The target was the DUF6057 family protein from Leyella stercorea.

Target sequence: MRRYDVSDRNISMLATYALAKKGELAEHMFDYPVVGVDAMLPNGKDIKFELYPEYQLYVYLGGRYKQTMNARQYINFQRRINRVNKPMADYVLCAHLFDRNLDAFVADLKKYYEVNDSVTLPRHYREALTLYMHTHTAPAIIYKDNVGATDYEDYQVLERKFDNERDRKNALRRMYGNTYWYYYDYQR

Starting binder sequence: HRPLTPSDRRKLRRLLKATRELHRAQREFIDYIIEKGLGVPPSIVDKLKEKQREMRKAYREWEAR

Backbone model:
Amino acid sequence: MRRYDVSDRNISMLATYALAKKGELAEHMFDYPVVGVDAMLPNGKDIKFELYPEYQLYVYLGGRYKQTMNARQYINFQRRINRVNKPMADYVLCAHLFDRNLDAFVADLKKYYEVNDSVTLPRHYREALTLYMHTHTAPAIIYKDNVGATDYEDYQVLERKFDNERDRKNALRRMYGNTYWYYYDYQR
Amino acid sequence: HRPLTPSDRRKLRRLLKATRELHRAQREFIDYIIEKGLGVPPSIVDKLKEKQREMRKAYREWEAR
Repeated sequence: MRRYDVSDRNISMLATYALAKKGELAEHMFDYPVVGVDAMLPNGKDIKFELYPEYQLYVYLGGRYKQTMNARQYINFQRRINRVNKPMADYVLCAHLFDRNLDAFVADLKKYYEVNDSVTLPRHYREALTLYMHTHTAPAIIYKDNVGATDYEDYQVLERKFDNERDRKNALRRMYGNTYWYYYDYQR
Repeated sequence: HRPLTPSDRRKLRRLLKATRELHRAQREFIDYIIEKGLGVPPSIVDKLKEKQREMRKAYREWEAR
């Protein structure tokens, strides 16, 4: 996703909504430069949807909005009360990925998505699963993505060519800036 | 609540106009992404930013009345 003004979180919130309606939230949410979970939904303060039907945003996500919740509070609330329809599922999953909580991501992914060899998951979810399986000795889920595994090996090979973290971050941004791996490792 | 003065009514009309224009710009932005994907033309993004600034200004003037 292209961000024209990182400080203008309202534009990022609108883009998030549009990507969700297109069914592409998990394809683009972590494209560099990443804005963050706080810009996914209104916060009752300086991040406002400002479309006439702000109420309709929350109906689309399968719930009711409370004016005092920020994005993280609302997502966690809807997850906790199990009020998660299809578009809300991607908000929940992306929030876990923003937190780099791969265990929570996998646990909820299994609830909302069919995970088998005949289904191609969204790009950032495939990237997160590749990383999850690489960092876990007994993973709760196995997802076969040979192309992704090869790309991840190439990512790691490039990483090892640089001793200095600043140089490594800059070199990786060109080819891997739009991957969840780059977010996970370098956008802290 | 005291009655609206003519000045208050002018501020309210400006706020309503700015709100409608912002909604139109937001819809254009959202519709572009839904139909064409990312890579929104700068003219659409700049219009959205302009209308946001105009609406925020009109809102501050209304609140300050």

All structures and binding outcomes here were computed predictions, and none was measured in an experiment.

The first candidate carried G37Q, at a binder loop glycine that only grazed the target's K22. With this swap, predicted binding held about steady, and the starting design remained the incumbent, the design to build on until another beat it. The glutamine also just grazed K22. The binder's Q26 and I33 gained contacts while its L38 lost some, changes that may have offset each other.

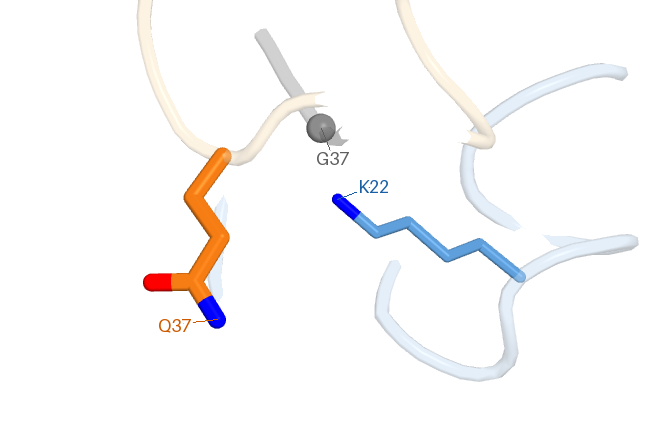
G37Q beside the target's K22, with the old side chain in gray, the new one in orange and target residues in blue. Throughout, dashed lines are the polar contacts of just the one model drawn; a bond that most other predictions lack is treated as absent in the text.

I33L changed an isoleucine in the binder's first helix that rested against the target's A15, A18 and L19. The swap was expected to weaken binding greatly. No reliable pose emerged, so there were no new contacts to interpret. Since the two side chains are the same size, their different branching may have mattered.

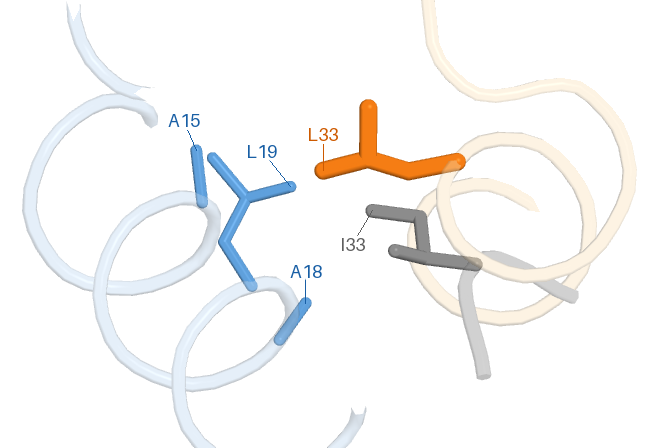
I33L with the target's A15, A18 and L19.

V40T put a hydroxyl in place of a methyl on a binder loop valine that had no consistent contact with the target. In silico, it lowered affinity. This candidate could not be placed with confidence either, and the contacts offered no explanation.

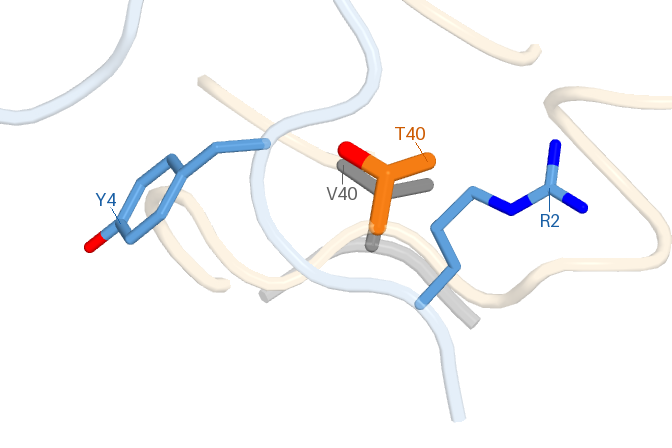
V40T with the target's R2 and Y4.

Q52R replaced a glutamine in the binder's second helix that brushed the target's N10 and I11. In this variant, predicted recognition of the target was far better, and it became the incumbent. The arginine formed a salt bridge with the target's D8, and the binder's F29 and L38 both settled against the target's Y4. A long, positive side chain probably helped by reaching a carboxylate that the glutamine had left unengaged.

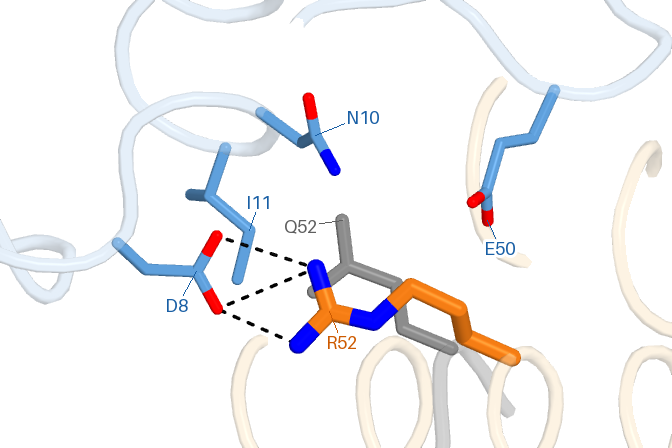
Q52R among the target's D8, N10, I11 and E50.

M55F altered a second-helix methionine lying against the target's E50 and L51. When evaluated, this candidate was predicted to bind more weakly than the Q52R incumbent. The phenylalanine kept L51 but lost E50, and the binder's H23 lost its hydrogen bond to the backbone of the target's Y52. A rigid ring may have fitted less easily than a flexible chain.

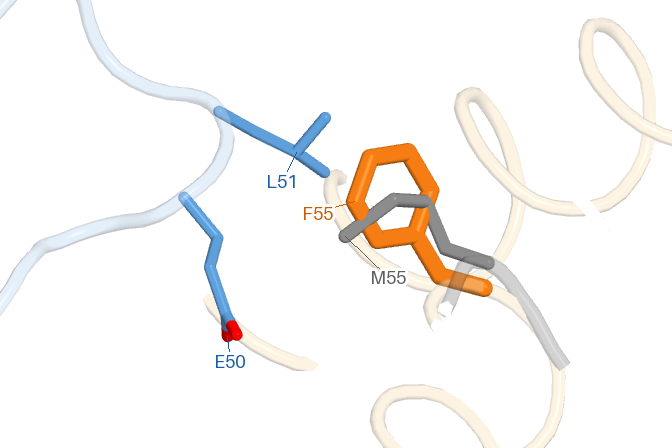
M55F beside the target's E50 and L51.

Next came I30M, at a first-helix isoleucine that touched the target's Y17 and A18. The binder ended up with far worse predicted binding. Methionine touched the same residues, so the contacts did not explain the drop. Possibly the stiffer, branched isoleucine filled this spot more snugly.

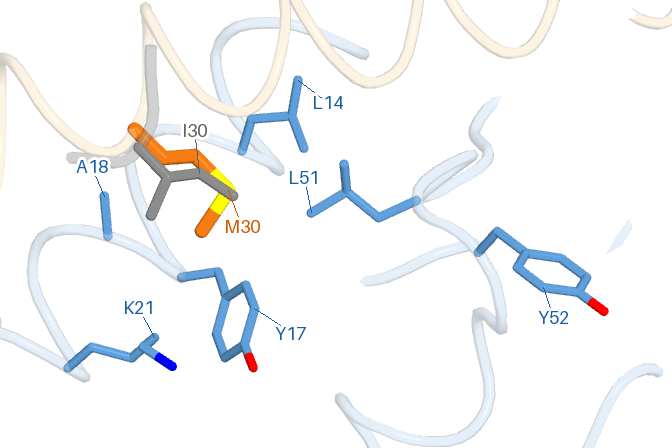
I30M with target residues including L14, Y17 and A18.

H23I removed a first-helix histidine that leaned on the target's L51 and hydrogen-bonded to the target backbone at Y52. With this swap, modelled binding weakened sharply. Isoleucine still met L51, but its side chain cannot form a hydrogen bond, and losing that polar anchor was the likely cost.

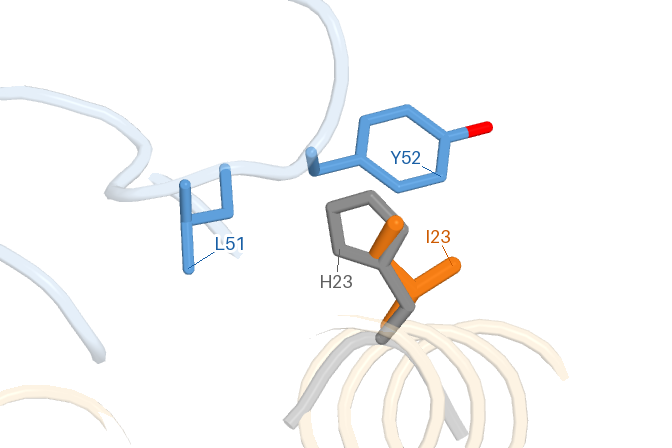
H23I beside the target's L51 and Y52.

F29Y added a hydroxyl to a first-helix ring nestled among the target's Y4, I11, L14 and A15. It was expected to weaken binding by a wide margin. The tyrosine lost Y4 while keeping the rest, and the binder's Q26 lost a hydrogen bond to the backbone of the target's F49. This largely nonpolar patch probably offered the hydroxyl little in return for shedding water.

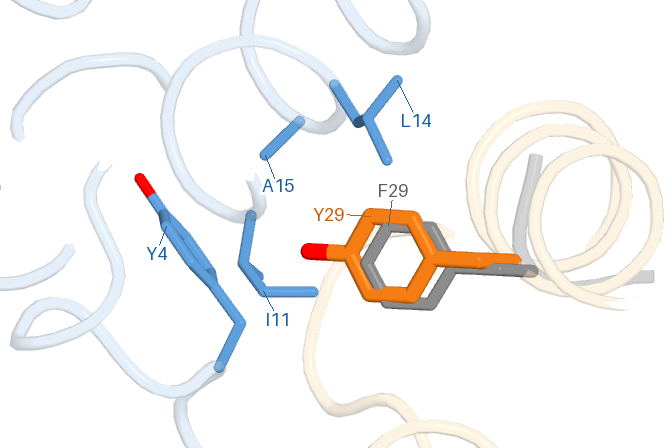
F29Y among the target's Y4, I11, L14 and A15.

L48F enlarged a second-helix leucine that sat against the target's I11 and L14. In silico, affinity fell. The ring reached the same partners, but the hydrogen bond from the binder's H23 to the target's Y52 disappeared. The extra bulk may have nudged the binder out of position.

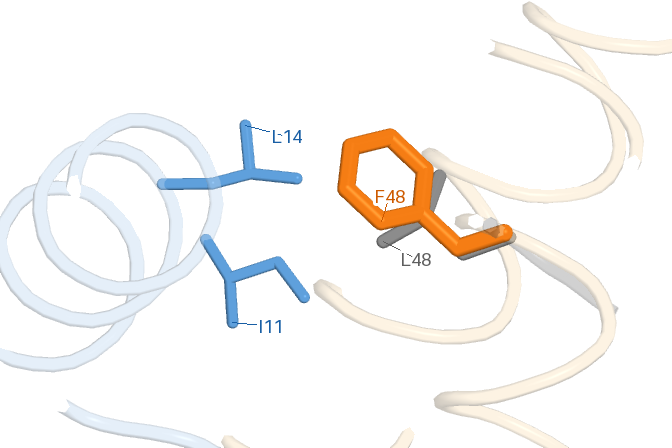
L48F beside the target's I11 and L14.

V45Y replaced a small second-helix valine that touched the target's Y4. In this variant, predicted recognition was far poorer than in the incumbent. The tyrosine hydrogen-bonded to the target's D8 and met its I11, and the binder's K49 gained a salt bridge to D8. However, binder positions 45 and 29 both lost Y4, and the binder's H23 and I33 lost hydrogen bonds. Making room for the ring seemingly cost more than the new contacts repaid.

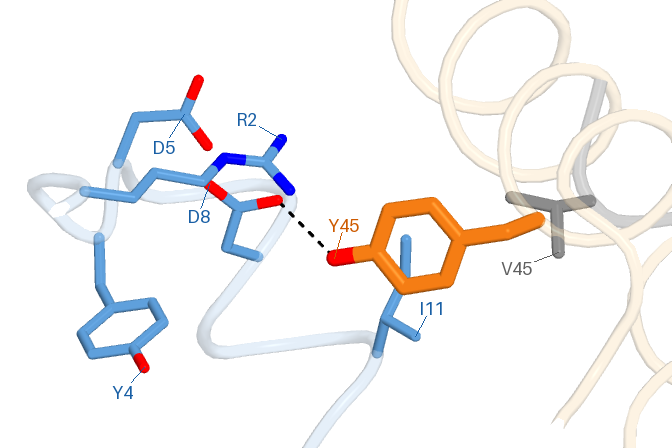
V45Y with the target's R2, Y4, D5, D8 and I11.

I34E put a negative charge in the first helix, where isoleucine had lightly touched the target's A18, K21 and K22. On evaluation, this candidate was predicted to bind much more weakly than the incumbent. The glutamate formed a salt bridge with K21 and a backbone hydrogen bond to K22, while the binder's I33 and H23 lost their hydrogen bonds to the target's K22 and Y52, respectively. Salt bridges compete with water, and this one probably could not cover those losses.

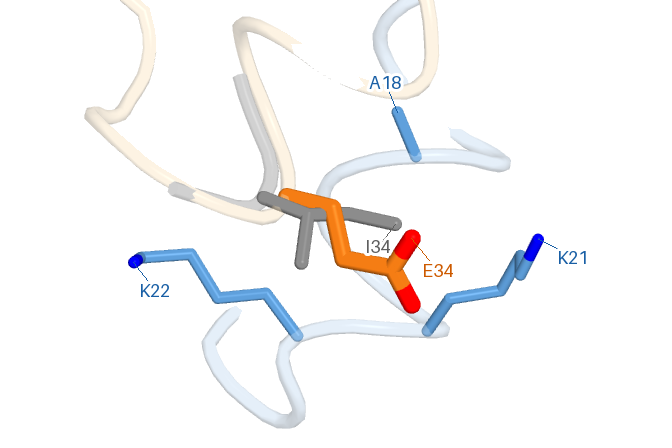
I34E beside the target's A18, K21 and K22.

L22N exchanged a first-helix leucine that skimmed the target's E50 for a polar asparagine. The binder ended up with better predicted binding and became the incumbent, now carrying Q52R and L22N. The asparagine likewise only skimmed E50, and the binder's Q26 lost its bond to the target's F49 backbone, so the contacts did not account for the gain. A polar side chain may simply have been a better neighbour for a carboxylate.

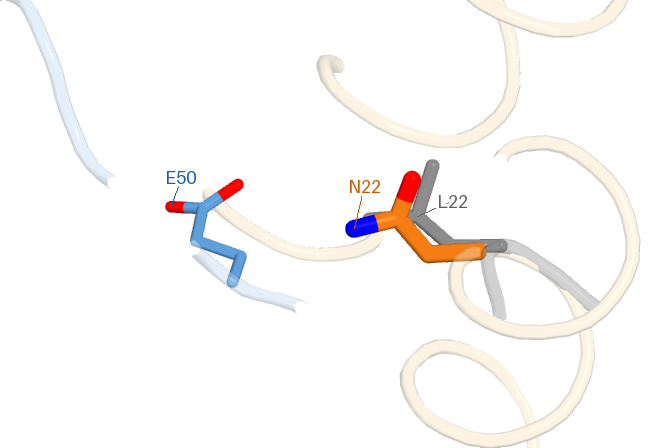
L22N beside the target's E50.

I33L was then tried on this incumbent, where the isoleucine touched the target's A15 and A18 and made a backbone hydrogen bond to its K22. With the swap, computed binding weakened greatly. Leucine kept all of these and added the target's Y4 and L19. Touching more residues did not help, and the poor result in both backgrounds suggested that isoleucine's particular shape mattered.

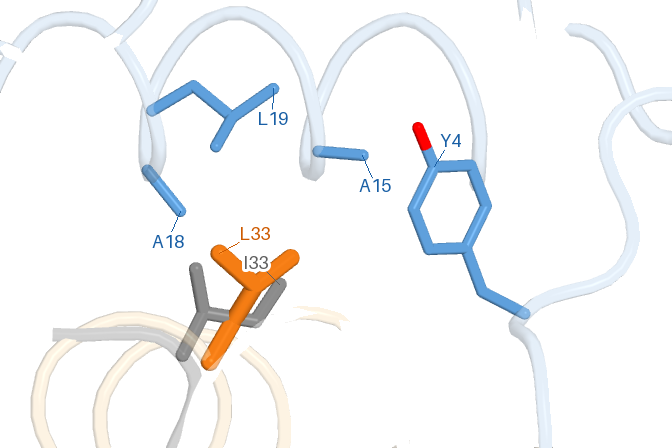
I33L with the target's Y4, A15, A18 and L19.

R52K kept the positive charge of the binder arginine that paired with the target's D8 and lay against its N10. It was expected to weaken binding. Lysine retained N10 but lost the salt bridge. The binder's R56 also lost its bridge to the target's E50, and the binder's F29 and V45 left the target's Y4. Charge alone seemed insufficient without arginine's reach and hydrogen-bonding geometry.

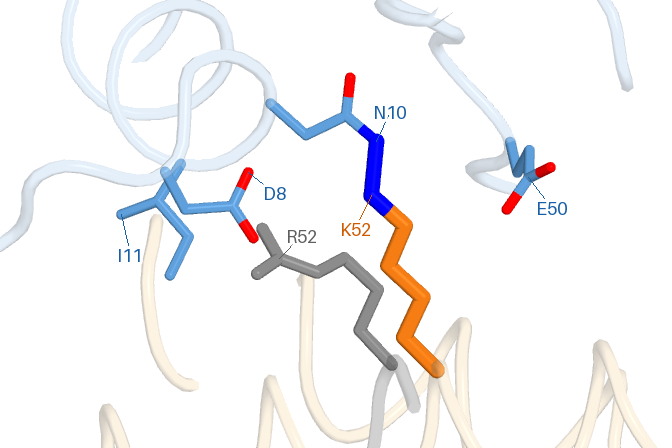
R52K among the target's D8, N10, I11 and E50.

R52Q returned that same arginine, the partner of the target's D8 and N10, to the original glutamine. In silico, affinity was about unchanged, and the incumbent kept its arginine. Unlike in the starting design, the glutamine now hydrogen-bonded to both D8 and N10. A direct polar link to D8 may therefore have mattered more than charge, since the starting glutamine and the lysine both lacked one. Why glutamine made this link alongside L22N was unclear.

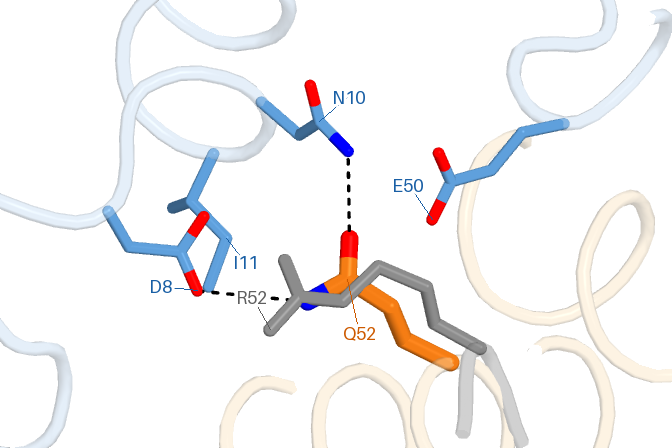
R52Q among the target's D8, N10, I11 and E50.

Q26L changed a first-helix glutamine that lay against the target's L14 and L51 and hydrogen-bonded to the target backbone at E50. In this variant, predicted recognition was far poorer than in the incumbent. Leucine touched the same residues but could not make the bond, and the binder's H23 and V45 lost their packing against the target's Y52 and Y4, respectively. As at binder position 23, nonpolar contact apparently could not replace a bond to the target's backbone.

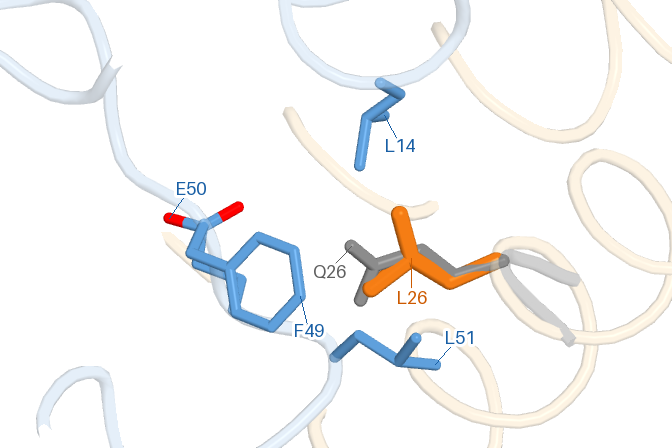
Q26L with the target's L14, F49, E50 and L51.

The best design overall carried L22N and Q52R, had a confidently modelled interface, and was predicted to bind far better than the starting design.

Final binder sequence: HRPLTPSDRRKLRRLLKATRENHRAQREFIDYIIEKGLGVPPSIVDKLKEKRREMRKAYREWEAR

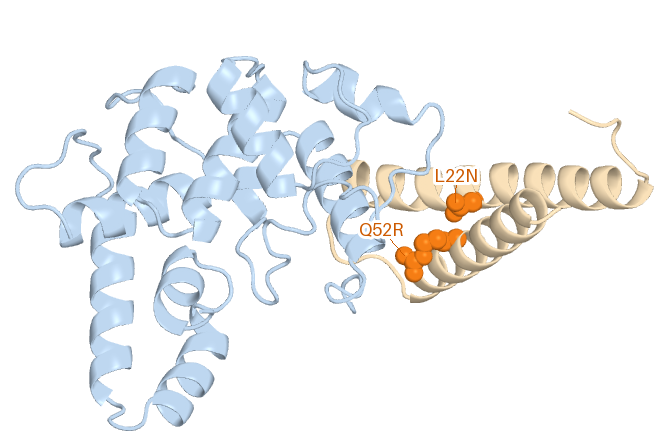
The final complex, with the target in pale blue, the binder in pale orange and the side chains changed by L22N and Q52R as orange spheres.

The predictions favored a closely fitted hydrophobic core, with the binder's F29, I30, I33 and L48 covering the target's helical surface at I11, L14, A15, Y17 and A18. The binder's F29, L38 and V45 gathered around the target's Y4, and isoleucine was preferred to glutamate at binder position 34.

Around that core, they favored well-placed polar groups. Binder positions 23 and 26 called for side chains, here histidine and glutamine, that could hydrogen-bond to the target's loop backbone around E50 to Y52. Binder position 52 did best when it engaged the target's D8, through arginine or, alongside L22N, glutamine, and position 22 did better with asparagine than leucine. The binder's K49 and R56 formed salt bridges with the target's D5 and E50, respectively, though neither was tested by a swap.

The changes to avoid, according to the predictions, were aromatic bulk at binder positions 45, 48 and 55, a hydroxyl on F29, reshaped side chains at 30 and 33, nonpolar replacements at 23 and 26, and lysine at 52. A new salt bridge or extra packing did not by itself mean better predicted binding, particularly when existing hydrogen bonds were lost in exchange.